# A minibinder for a Deinococcus ruber Knr4/Smi1-like protein

Target, a Knr4/Smi1-like domain-containing protein from Deinococcus ruber (possibly one domain of it): MSVLDSLYSDLSPTTEYYRNGVDPGNEITREVLEALNDFSIVPADFMALFILFGNIAFTSKTYGFTFSLRSPIESHEFYFGDERSDILPDMFPMTTGVSPSTLWYGDIDQTRGVYIAHDSSSWPSMMKYVAPSLFKILFEGIGLEIVSKY

Starting binder, 77 residues: NEEELKELIEEAIELAKEYGDDSPSIENLEELLQDEPGDQRISRAIAILTQLLKNNKNDPELKEKILRILRKLFEFL

Predicted structure:
Amino acid sequence: MSVLDSLYSDLSPTTEYYRNGVDPGNEITREVLEALNDFSIVPADFMALFILFGNIAFTSKTYGFTFSLRSPIESHEFYFGDERSDILPDMFPMTTGVSPSTLWYGDIDQTRGVYIAHDSSSWPSMMKYVAPSLFKILFEGIGLEIVSKY
Amino acid sequence: NEEELKELIEEAIELAKEYGDDSPSIENLEELLQDEPGDQRISRAIAILTQLLKNNKNDPELKEKILRILRKLFEFL
């Protein structure tokens, strides 16, 4: 897969985003693995990006919005610690910083993919489909207009 | 194919022992040989191998061996 070769070789997700910051990525710690164990779904592309990019912020060149990845510990607190798991089953919150919104990975109405919702209204009916995967967003620019209008 | 997945994880363990001396990563890979949930298990393997690759970026032969395994793991998804 050419996307994987690009990701692991030169670490340049796409020319569509400005990368804000210098970050050597993150480590897989025992605490990270323990946080992941509580999730029923963990996106593999998110994990690769978390390790390689970590706290780097991505700013869309075309639309100007910015996001970065949550650590799995932060994802756990956001989903379980704030009780979002009671109203939004089987989803994984991947990002922070898209205005007061989060990109989630999961399945709504039998469609698996990335969804966006405001942090204050994380009900299934408030989720908007963005793209099939985080790789599609970062490497192919899929869903950028949808994120920009949210 | 569960058997192919287990073979990939076993190969990853052998690479980690040979080129990396990261006991927590080896222990976590060995736990994945048990019957764990599917996609979560694959995602954890990808994470651990990504870390191993990152920590050995100055070894092109090891990187290519790890990348071969990673490509196959992503195909399970």
């Amino acid at each position: 897969m050419s996307v994987l070769d690009s990701l692991y070789s030169d670490l340049s997700p796409t020319t569509e985003y400005y990368r804000n910051g210098v970050d050597p990525g993150n480590e897989i710690t025992r605490e990270v693995l323990e946080a992941l164990n509580d999730f029923s779904i963990v996106p593999a592309d998110f994990m690769a990006l978390f390790i390689l990019f970590g706290n780097i912020a991505f700013t869309s060149k075309t639309y100007g919005f910015t996001f970065s990845l949550r650590s799995p510990i932060e994802s756990h607190e956001f989903y379980f610690g704030d009780e979002r798991s009671d109203i939004l089953p089987d989803m994984f919150p991947m990002t922070t910083g898209v205005s007061p919104s989060t990109l989630w990975y999961g399945d709504i109405d039998q469609t698996r993919g990335v969804y966006i919702a405001h942090d204050s209204s994380s009900w299934p009916s408030m989720m908007k489909y963005v793209a099939p995967s985080l790789f599609k967003i970062l490497f192919e620019g899929i869903g950028l207009e949808i994120v920009s209008k949210y | 194919n569960e058997e192919e997945l287990k073979e990939l994880i076993e190969e990853a363990i052998e690479l980690a022992k040979e080129y990396g001396d990261d006991s927590p990563s080896i222990e976590n890979l060995e736990e994945l040989l048990q019957d764990e949930p599917g996609d979560q298990r694959i995602s954890r393997a990808i994470a651990i191998l990504t870390q191993l690759l990152k920590n050995n970026k100055n070894d092109p032969e090891l990187k290519e061996k790890i990348l071969r395994i990673l490509r196959k793991l992503f195909e399970f998804l």

The site combines nonpolar target side chains, including L4, Y8, I28, L33, A44, M47, I51 and F135, with loop backbone available for hydrogen bonds. The binder meets it mainly through helices 3 and 4.

All structures and binding outcomes here are computed, not measured. Each step changes binder residues in the reference, meaning the best design so far, and is compared with it.

## Step 1: S43Y/L67P

Is S43Y/L67P a better binder, a worse binder, or equivalent?

Prediction: A far worse binder. In the reference, S43 on helix 3 hydrogen-bonds to the backbone of target V42 and A44, while L67 on helix 4 rests against target Y8. The variant has no reliable pose. Tyrosine may crowd the site and proline may disrupt the helix, but their effects cannot be separated.

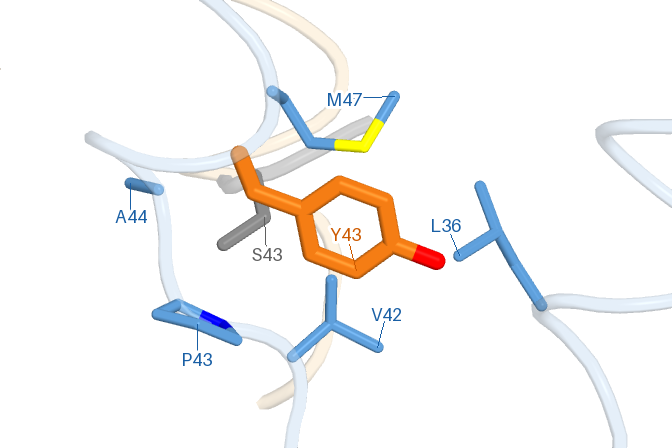
S43Y near target L36, V42, A44 and M47, with the old side chain gray, the new one orange and target residues blue. Dashes in these pictures mark polar contacts in a single prediction; the discussion ignores those that don't recur across predictions.

## Step 2: L53I/F74H

Is L53I/F74H likely to hurt the interaction with the target?

Prediction: Yes, it likely does. Isoleucine at 53 keeps leucine's contact with target Y8. F74 on helix 4 lies against target L4, A44, D45 and F135, whereas histidine reaches only L4. That lost packing may matter here, despite a new salt bridge between binder E27 and target R30.

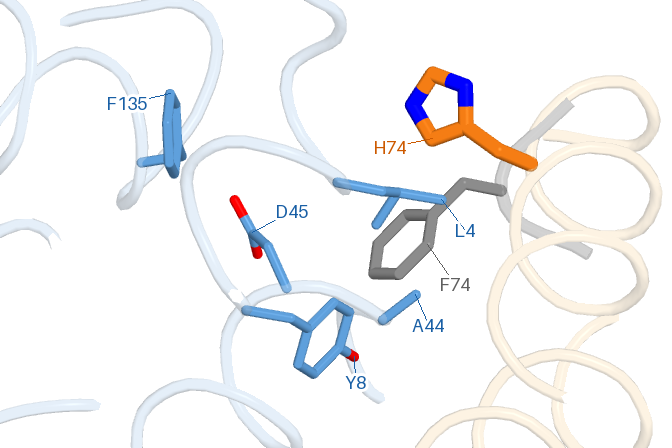
F74H with target L4, Y8, A44, D45 and F135.

## Step 3: L53N/K54H/F74M

If I introduce L53N/K54H/F74M, does binding go down?

Prediction: Yes, it drops sharply, and no dependable pose emerges. The reference's K54, on helix 3, hydrogen-bonds to the backbone of target P24, N26 and I51, which a shorter histidine may struggle to reach. The nonpolar contacts of L53 and F74 are altered too, so the cause is unresolved.

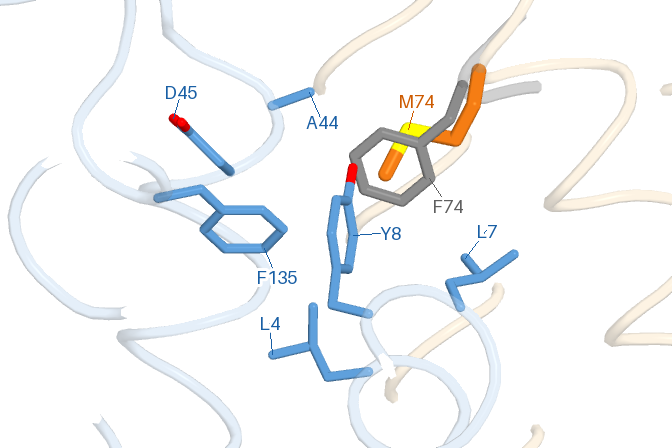
F74M with target L4, Y8, A44 and F135.

## Step 4: A47Q/L53E

Is A47Q/L53E a good idea or a bad idea for binding?

Prediction: A bad idea; binding falls steeply. Binder A47, on helix 3, touches target I28 and M47, and L53 touches Y8. The variant cannot be placed with confidence. Glutamine's polar amide may suit that greasy patch poorly, and glutamate may be a poor partner for the tyrosine ring.

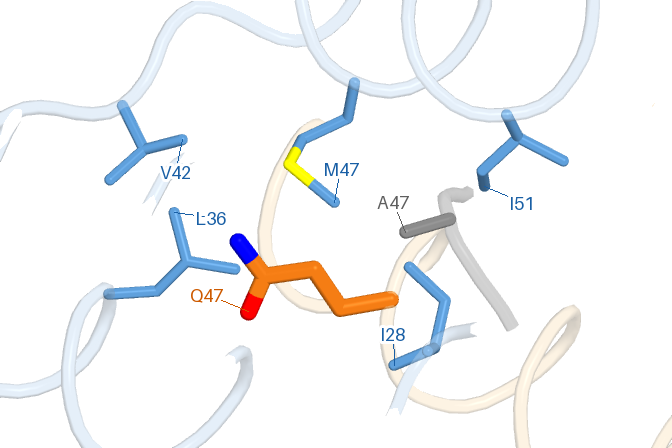
A47Q with target I28, L36, M47 and I51.

## Step 5: Q40V/T50I/R71T

How would Q40V/T50I/R71T change the binder's engagement with the target?

Prediction: It greatly weakens engagement, leaving no trustworthy pose. In the reference, Q40 hydrogen-bonds to the backbone of target L36 and F39, T50 hydrogen-bonds to target Y8, and R71 forms a salt bridge with target D5. Valine and isoleucine lack polar groups, and threonine lacks charge, so the combined loss is a plausible cause.

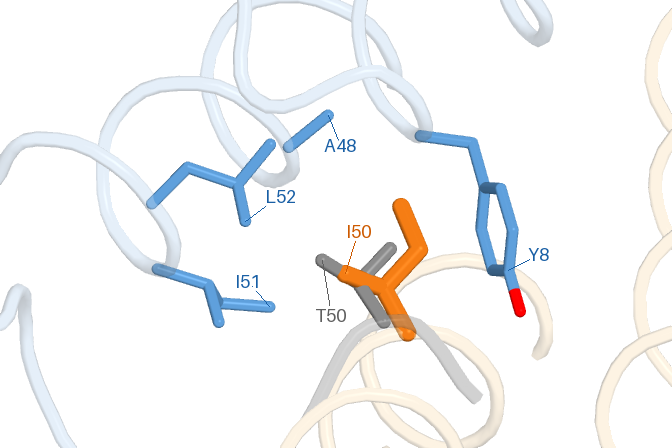
T50I with target Y8, A48, I51 and L52.

## Step 6: S25D/L53F/L77V

How does S25D/L53F/L77V fare against the target compared with the reference?

Prediction: It fares better. On helix 2, S25 has no lasting contact, but aspartate meets target I28 and L33. F53 keeps the contact with target Y8, now ring against ring. At the binder's tail, valine settles against target A44, which L77 only grazes. Broader packing probably helps, and all three changes enter the reference.

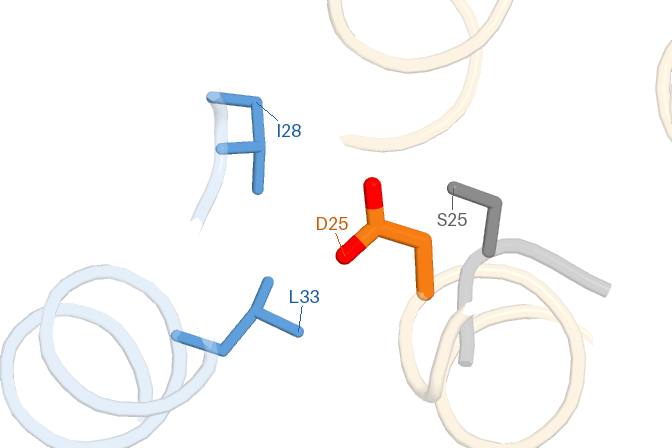
S25D with target I28 and L33, the old binder laid onto the new pose.

## Step 7: D39Q/I46W/L70M

Evaluate D39Q/I46W/L70M: better, worse, or equivalent?

Prediction: A worse binder. Q39 trades a salt bridge with target R112 for a hydrogen bond, and M70 stays against target Y8. Tryptophan turns I46's faint contacts into packing against target L4, A44, D45 and F135, the patch binder F74 already uses. F74 loses target A44, and binder Q51 and K54 also lose packing, suggesting that the large ring displaces useful contacts.

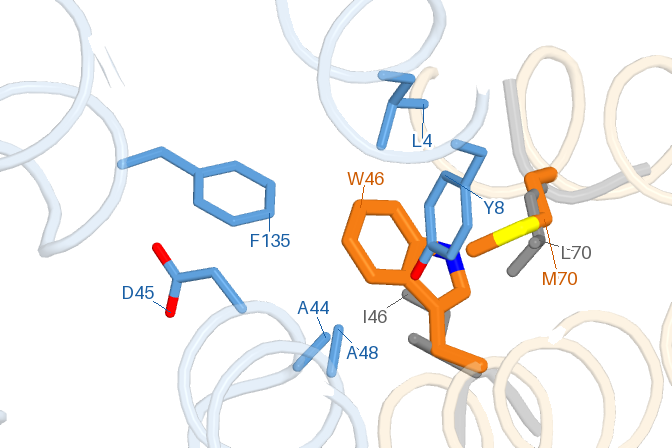
I46W and L70M with target L4, Y8, A44, D45 and F135.

## Step 8: S43T/A47M

Would S43T/A47M be likely to harm the interaction?

Prediction: No, it should help. Alanine at 47 reaches only target M47 in this reference, while methionine also reaches I28, L36 and I51. T43 stays against target V42 and A44, hydrogen-bonding to V42 alone. Filling the nonpolar patch with a flexible chain plausibly outweighs the backbone bonds lost here and at binder Q40 and K54. Both changes carry forward.

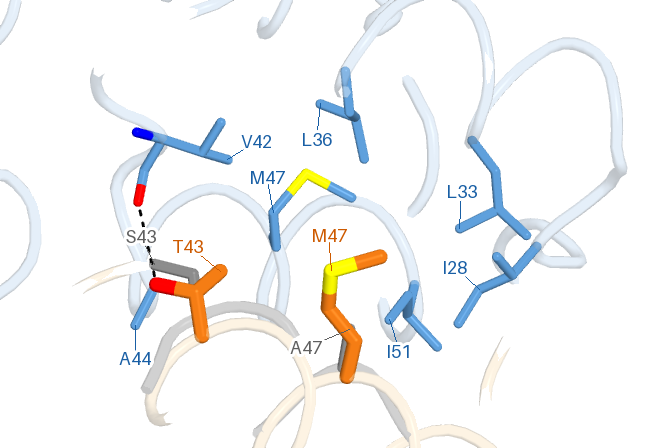
S43T and A47M with target I28, L36, V42, A44, M47 and I51.

## Step 9: P24A/Q40D/R44E

So with P24A/Q40D/R44E, does binding go down?

Prediction: Yes, it drops. Binder P24 and Q40 only brush target L33 and F39, while R44 on helix 3 hydrogen-bonds to target N37. None of the replacements holds a contact, and binder K54 loses its backbone bond to target I51. Added negative charge may also be unwelcome on this acidic target.

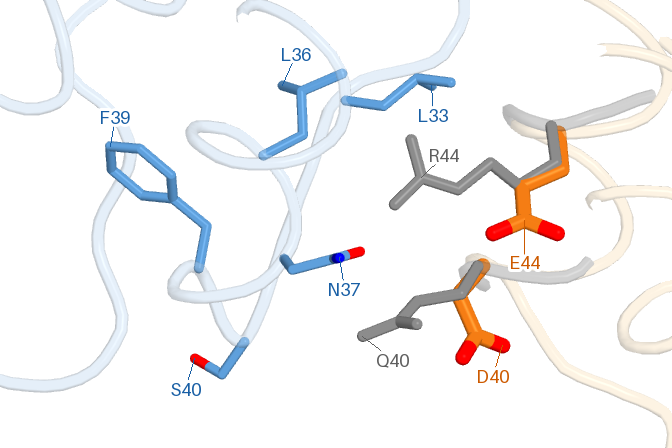
R44E and Q40D with target L33, L36, N37, F39 and S40.

## Step 10: D25E/R44M/F53R

D25E/R44M/F53R: good or bad for binding?

Prediction: Neither, really; binding holds about steady. At 25, contact shifts from target L33 to I28. M44 gives up the hydrogen bond to target N37 but leans on L33. R53 stays against target Y8 and bonds to its backbone. These exchanges may balance, and the reference stands.

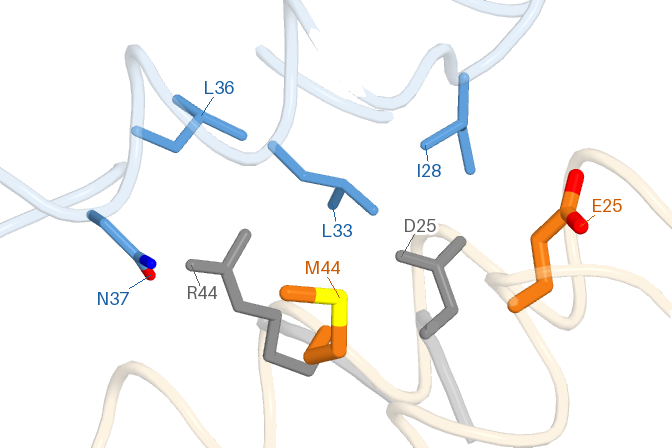
D25E and R44M with target I28, L33, L36 and N37.

## Step 11: D25N/E75Q

What would D25N/E75Q do to engagement with the target?

Prediction: It leaves engagement essentially unchanged. N25 keeps aspartate's contact with target L33 and adds I28, and binder T43 picks up target M47. Position 75, on helix 4, makes no lasting contact either way. Neither negative charge seems essential, and the reference is kept.

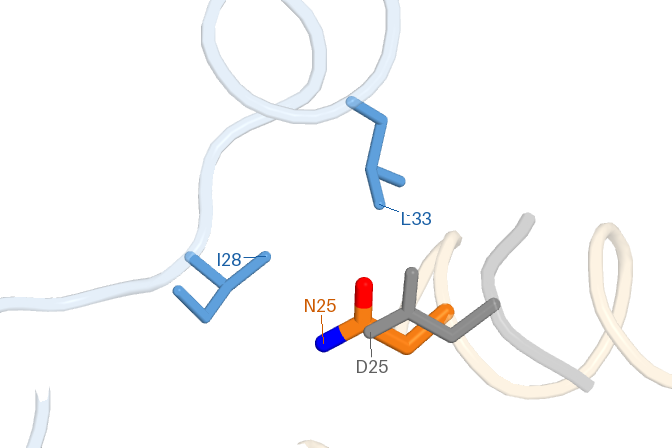
D25N with target I28 and L33.

## Step 12: R44N/M47F

How does R44N/M47F compare with the reference?

Prediction: It fares far worse. The shorter N44 loses the hydrogen bond to target N37 and gains nothing. Phenylalanine at 47 keeps target I28 and I51 and adds L33, but loses L36 and M47. A rigid ring may fit this patch less well than methionine, though either change could contribute.

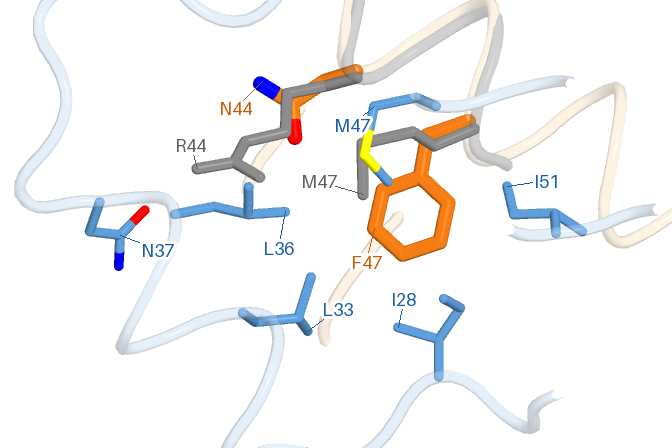
M47F and R44N with target I28, L33, L36, N37, M47 and I51.

## Step 13: D39E/T43Y

Does D39E/T43Y give a better, worse, or equivalent binder?

Prediction: A worse binder. E39 forms a salt bridge with target R112, which D39 scarcely reaches in this reference. Y43 still lies against target V42 and A44 but loses threonine's bond to the V42 backbone. Together with step 1, this suggests that position 43 suits a small hydroxyl-bearing residue.

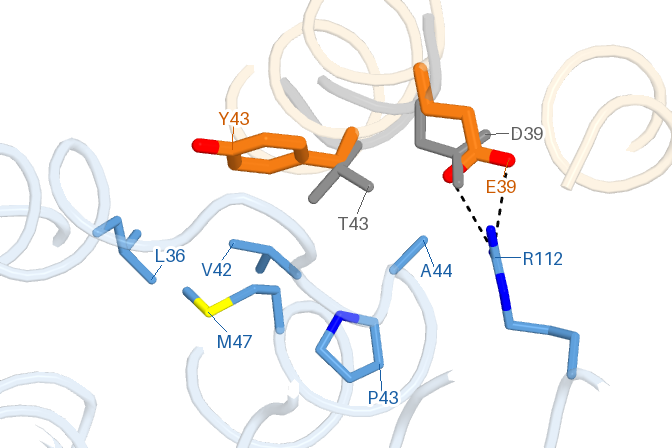
T43Y and D39E with target V42, A44, M47 and R112.

## Step 14: P24L/F74H

Could you tell me whether P24L/F74H is likely to hurt the interaction?

Prediction: No, it probably stays about the same. L24 loses proline's faint touch on target L33. H74 gives up target A44 and D45 but, unlike in step 2, keeps F135 alongside L4 and hydrogen-bonds to Y8. That may compensate, so histidine seems tolerable in some settings. Neither change is kept.

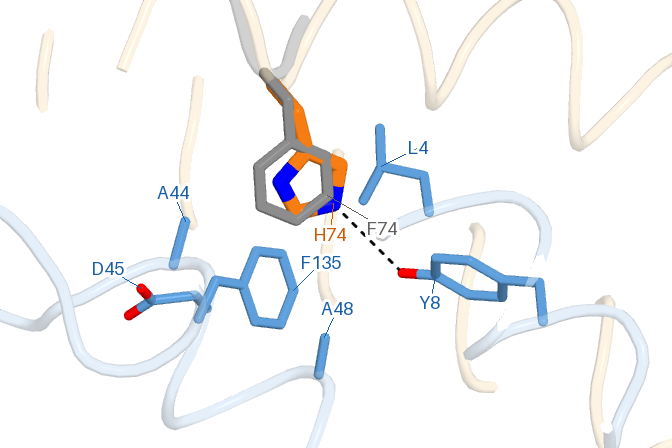
F74H with target L4, Y8, A44, D45 and F135.

## Step 15: Q40K/T43S/F74I

If I make Q40K/T43S/F74I, does binding fall?

Prediction: Yes, it falls a long way. K40 gains a backbone bond to target F39 and touches S40. S43 keeps its bond to target V42 but no longer packs against it. I74 retains target L4 and F135, losing A44 and D45 without histidine's compensating bond. Binder K54 also loses packing with target I51. These accumulated losses may explain the drop.

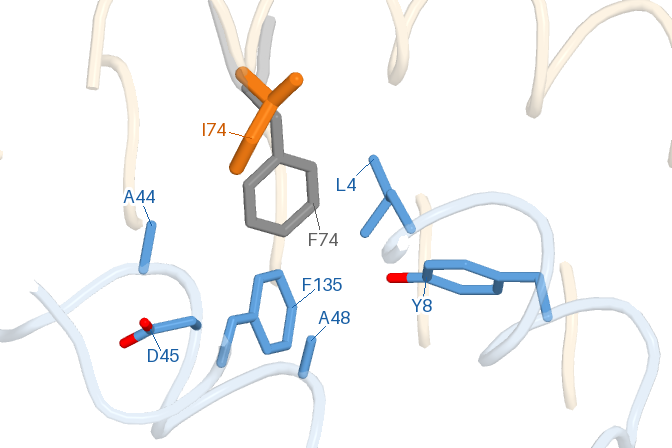
F74I with target L4, Y8, A44, D45 and F135.

## Step 16: K54F/F74E

Is K54F/F74E a good or bad move for binding?

Prediction: A bad move; binding drops heavily, with no credible pose. Phenylalanine's side chain cannot reproduce K54's bonds to the backbone of target N26 and I51. Glutamate at 74 would put negative charge into a largely nonpolar patch beside target D45. Either could be costly.

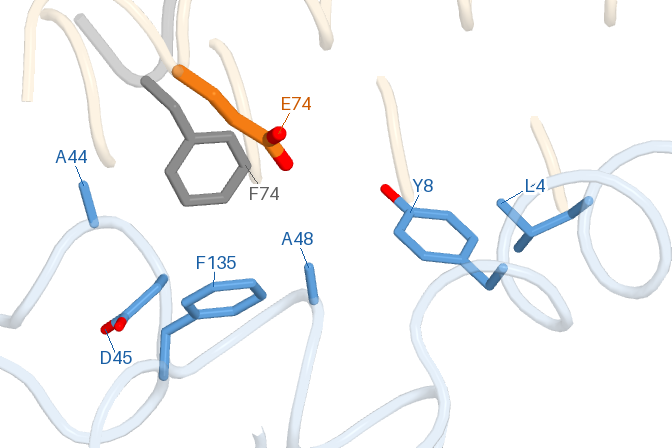
F74E with target L4, A44, D45 and F135.

## Step 17: I26L/Q40K/R44Y

How would I26L/Q40K/R44Y alter engagement?

Prediction: It strengthens engagement. Where Q40 only skims target F39, K40 bonds to the backbone of N37 and F39 and rests against V42. Y44 merely brushes target N37, losing arginine's hydrogen bond. Position 26 has no lasting contact before or after, yet on the same helix L29 now meets target I28 and L33, and L32 meets L33.

These gains may outweigh contacts lost at binder D25 and Q51. Since Q40K also appears in step 15, lysine alone is no guarantee. All three changes are kept.

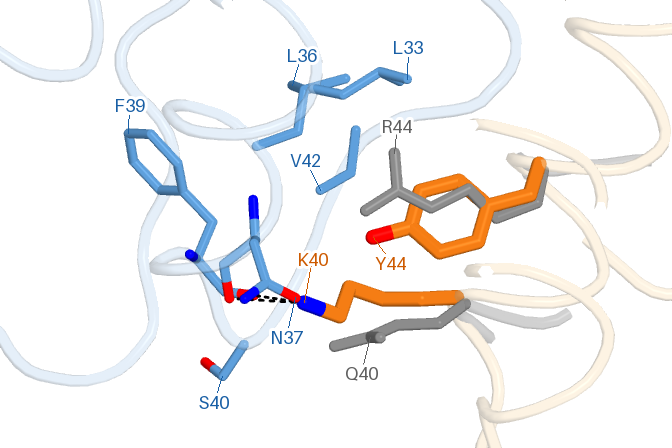
Q40K and R44Y with target L33, N37, F39 and V42.

## The final design

The best design overall comes from step 17: NEEELKELIEEAIELAKEYGDDSPDLENLEELLQDEPGDKRITYAIMILTQLFKNNKNDPELKEKILRILRKLFEFV

It carries S25D/I26L/Q40K/S43T/R44Y/A47M/L53F/L77V. It is predicted to bind far better than the starting design, with a confidently modelled interface.

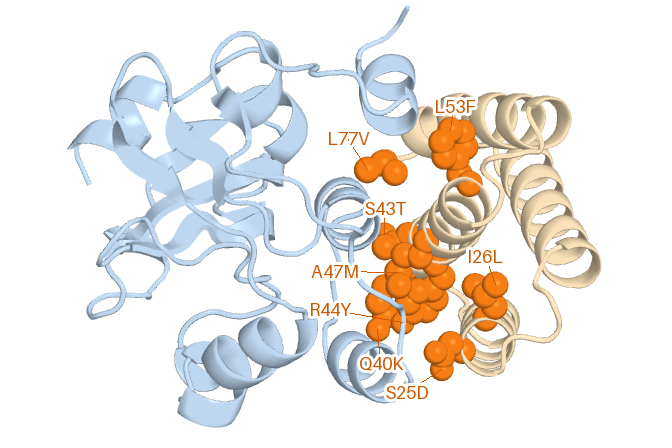
The final complex, with the target pale blue, the binder pale orange and side chains that differ from the start as orange spheres.

## What this target wants

The predictions favor close nonpolar packing framed by hydrogen bonds, although every step combines changes, so individual preferences remain inferences. Binder position 47 suits flexible methionine against target I28, L36, M47 and I51. Position 74 suits phenylalanine against target L4, A44 and F135, with histidine sometimes tolerated. Target Y8 is surrounded by binder T50, F53, L67 and L70, with arginine a possible alternative at 53. Binder L29 and L32 extend the packing to target L33.

For polar contacts, the predictions favor threonine at 43 and long lysines at 40 and 54, all bonding to target backbone, with T50 bonding to target Y8 and R71 pairing with target D5. Position 25 appears more permissive.

They argue against bulky rings at 43, 46 and 47, proline within helix 4, asparagine or glutamate at 44 and 53, and glutamate at 74. A new contact is worth judging by what its neighbors lose.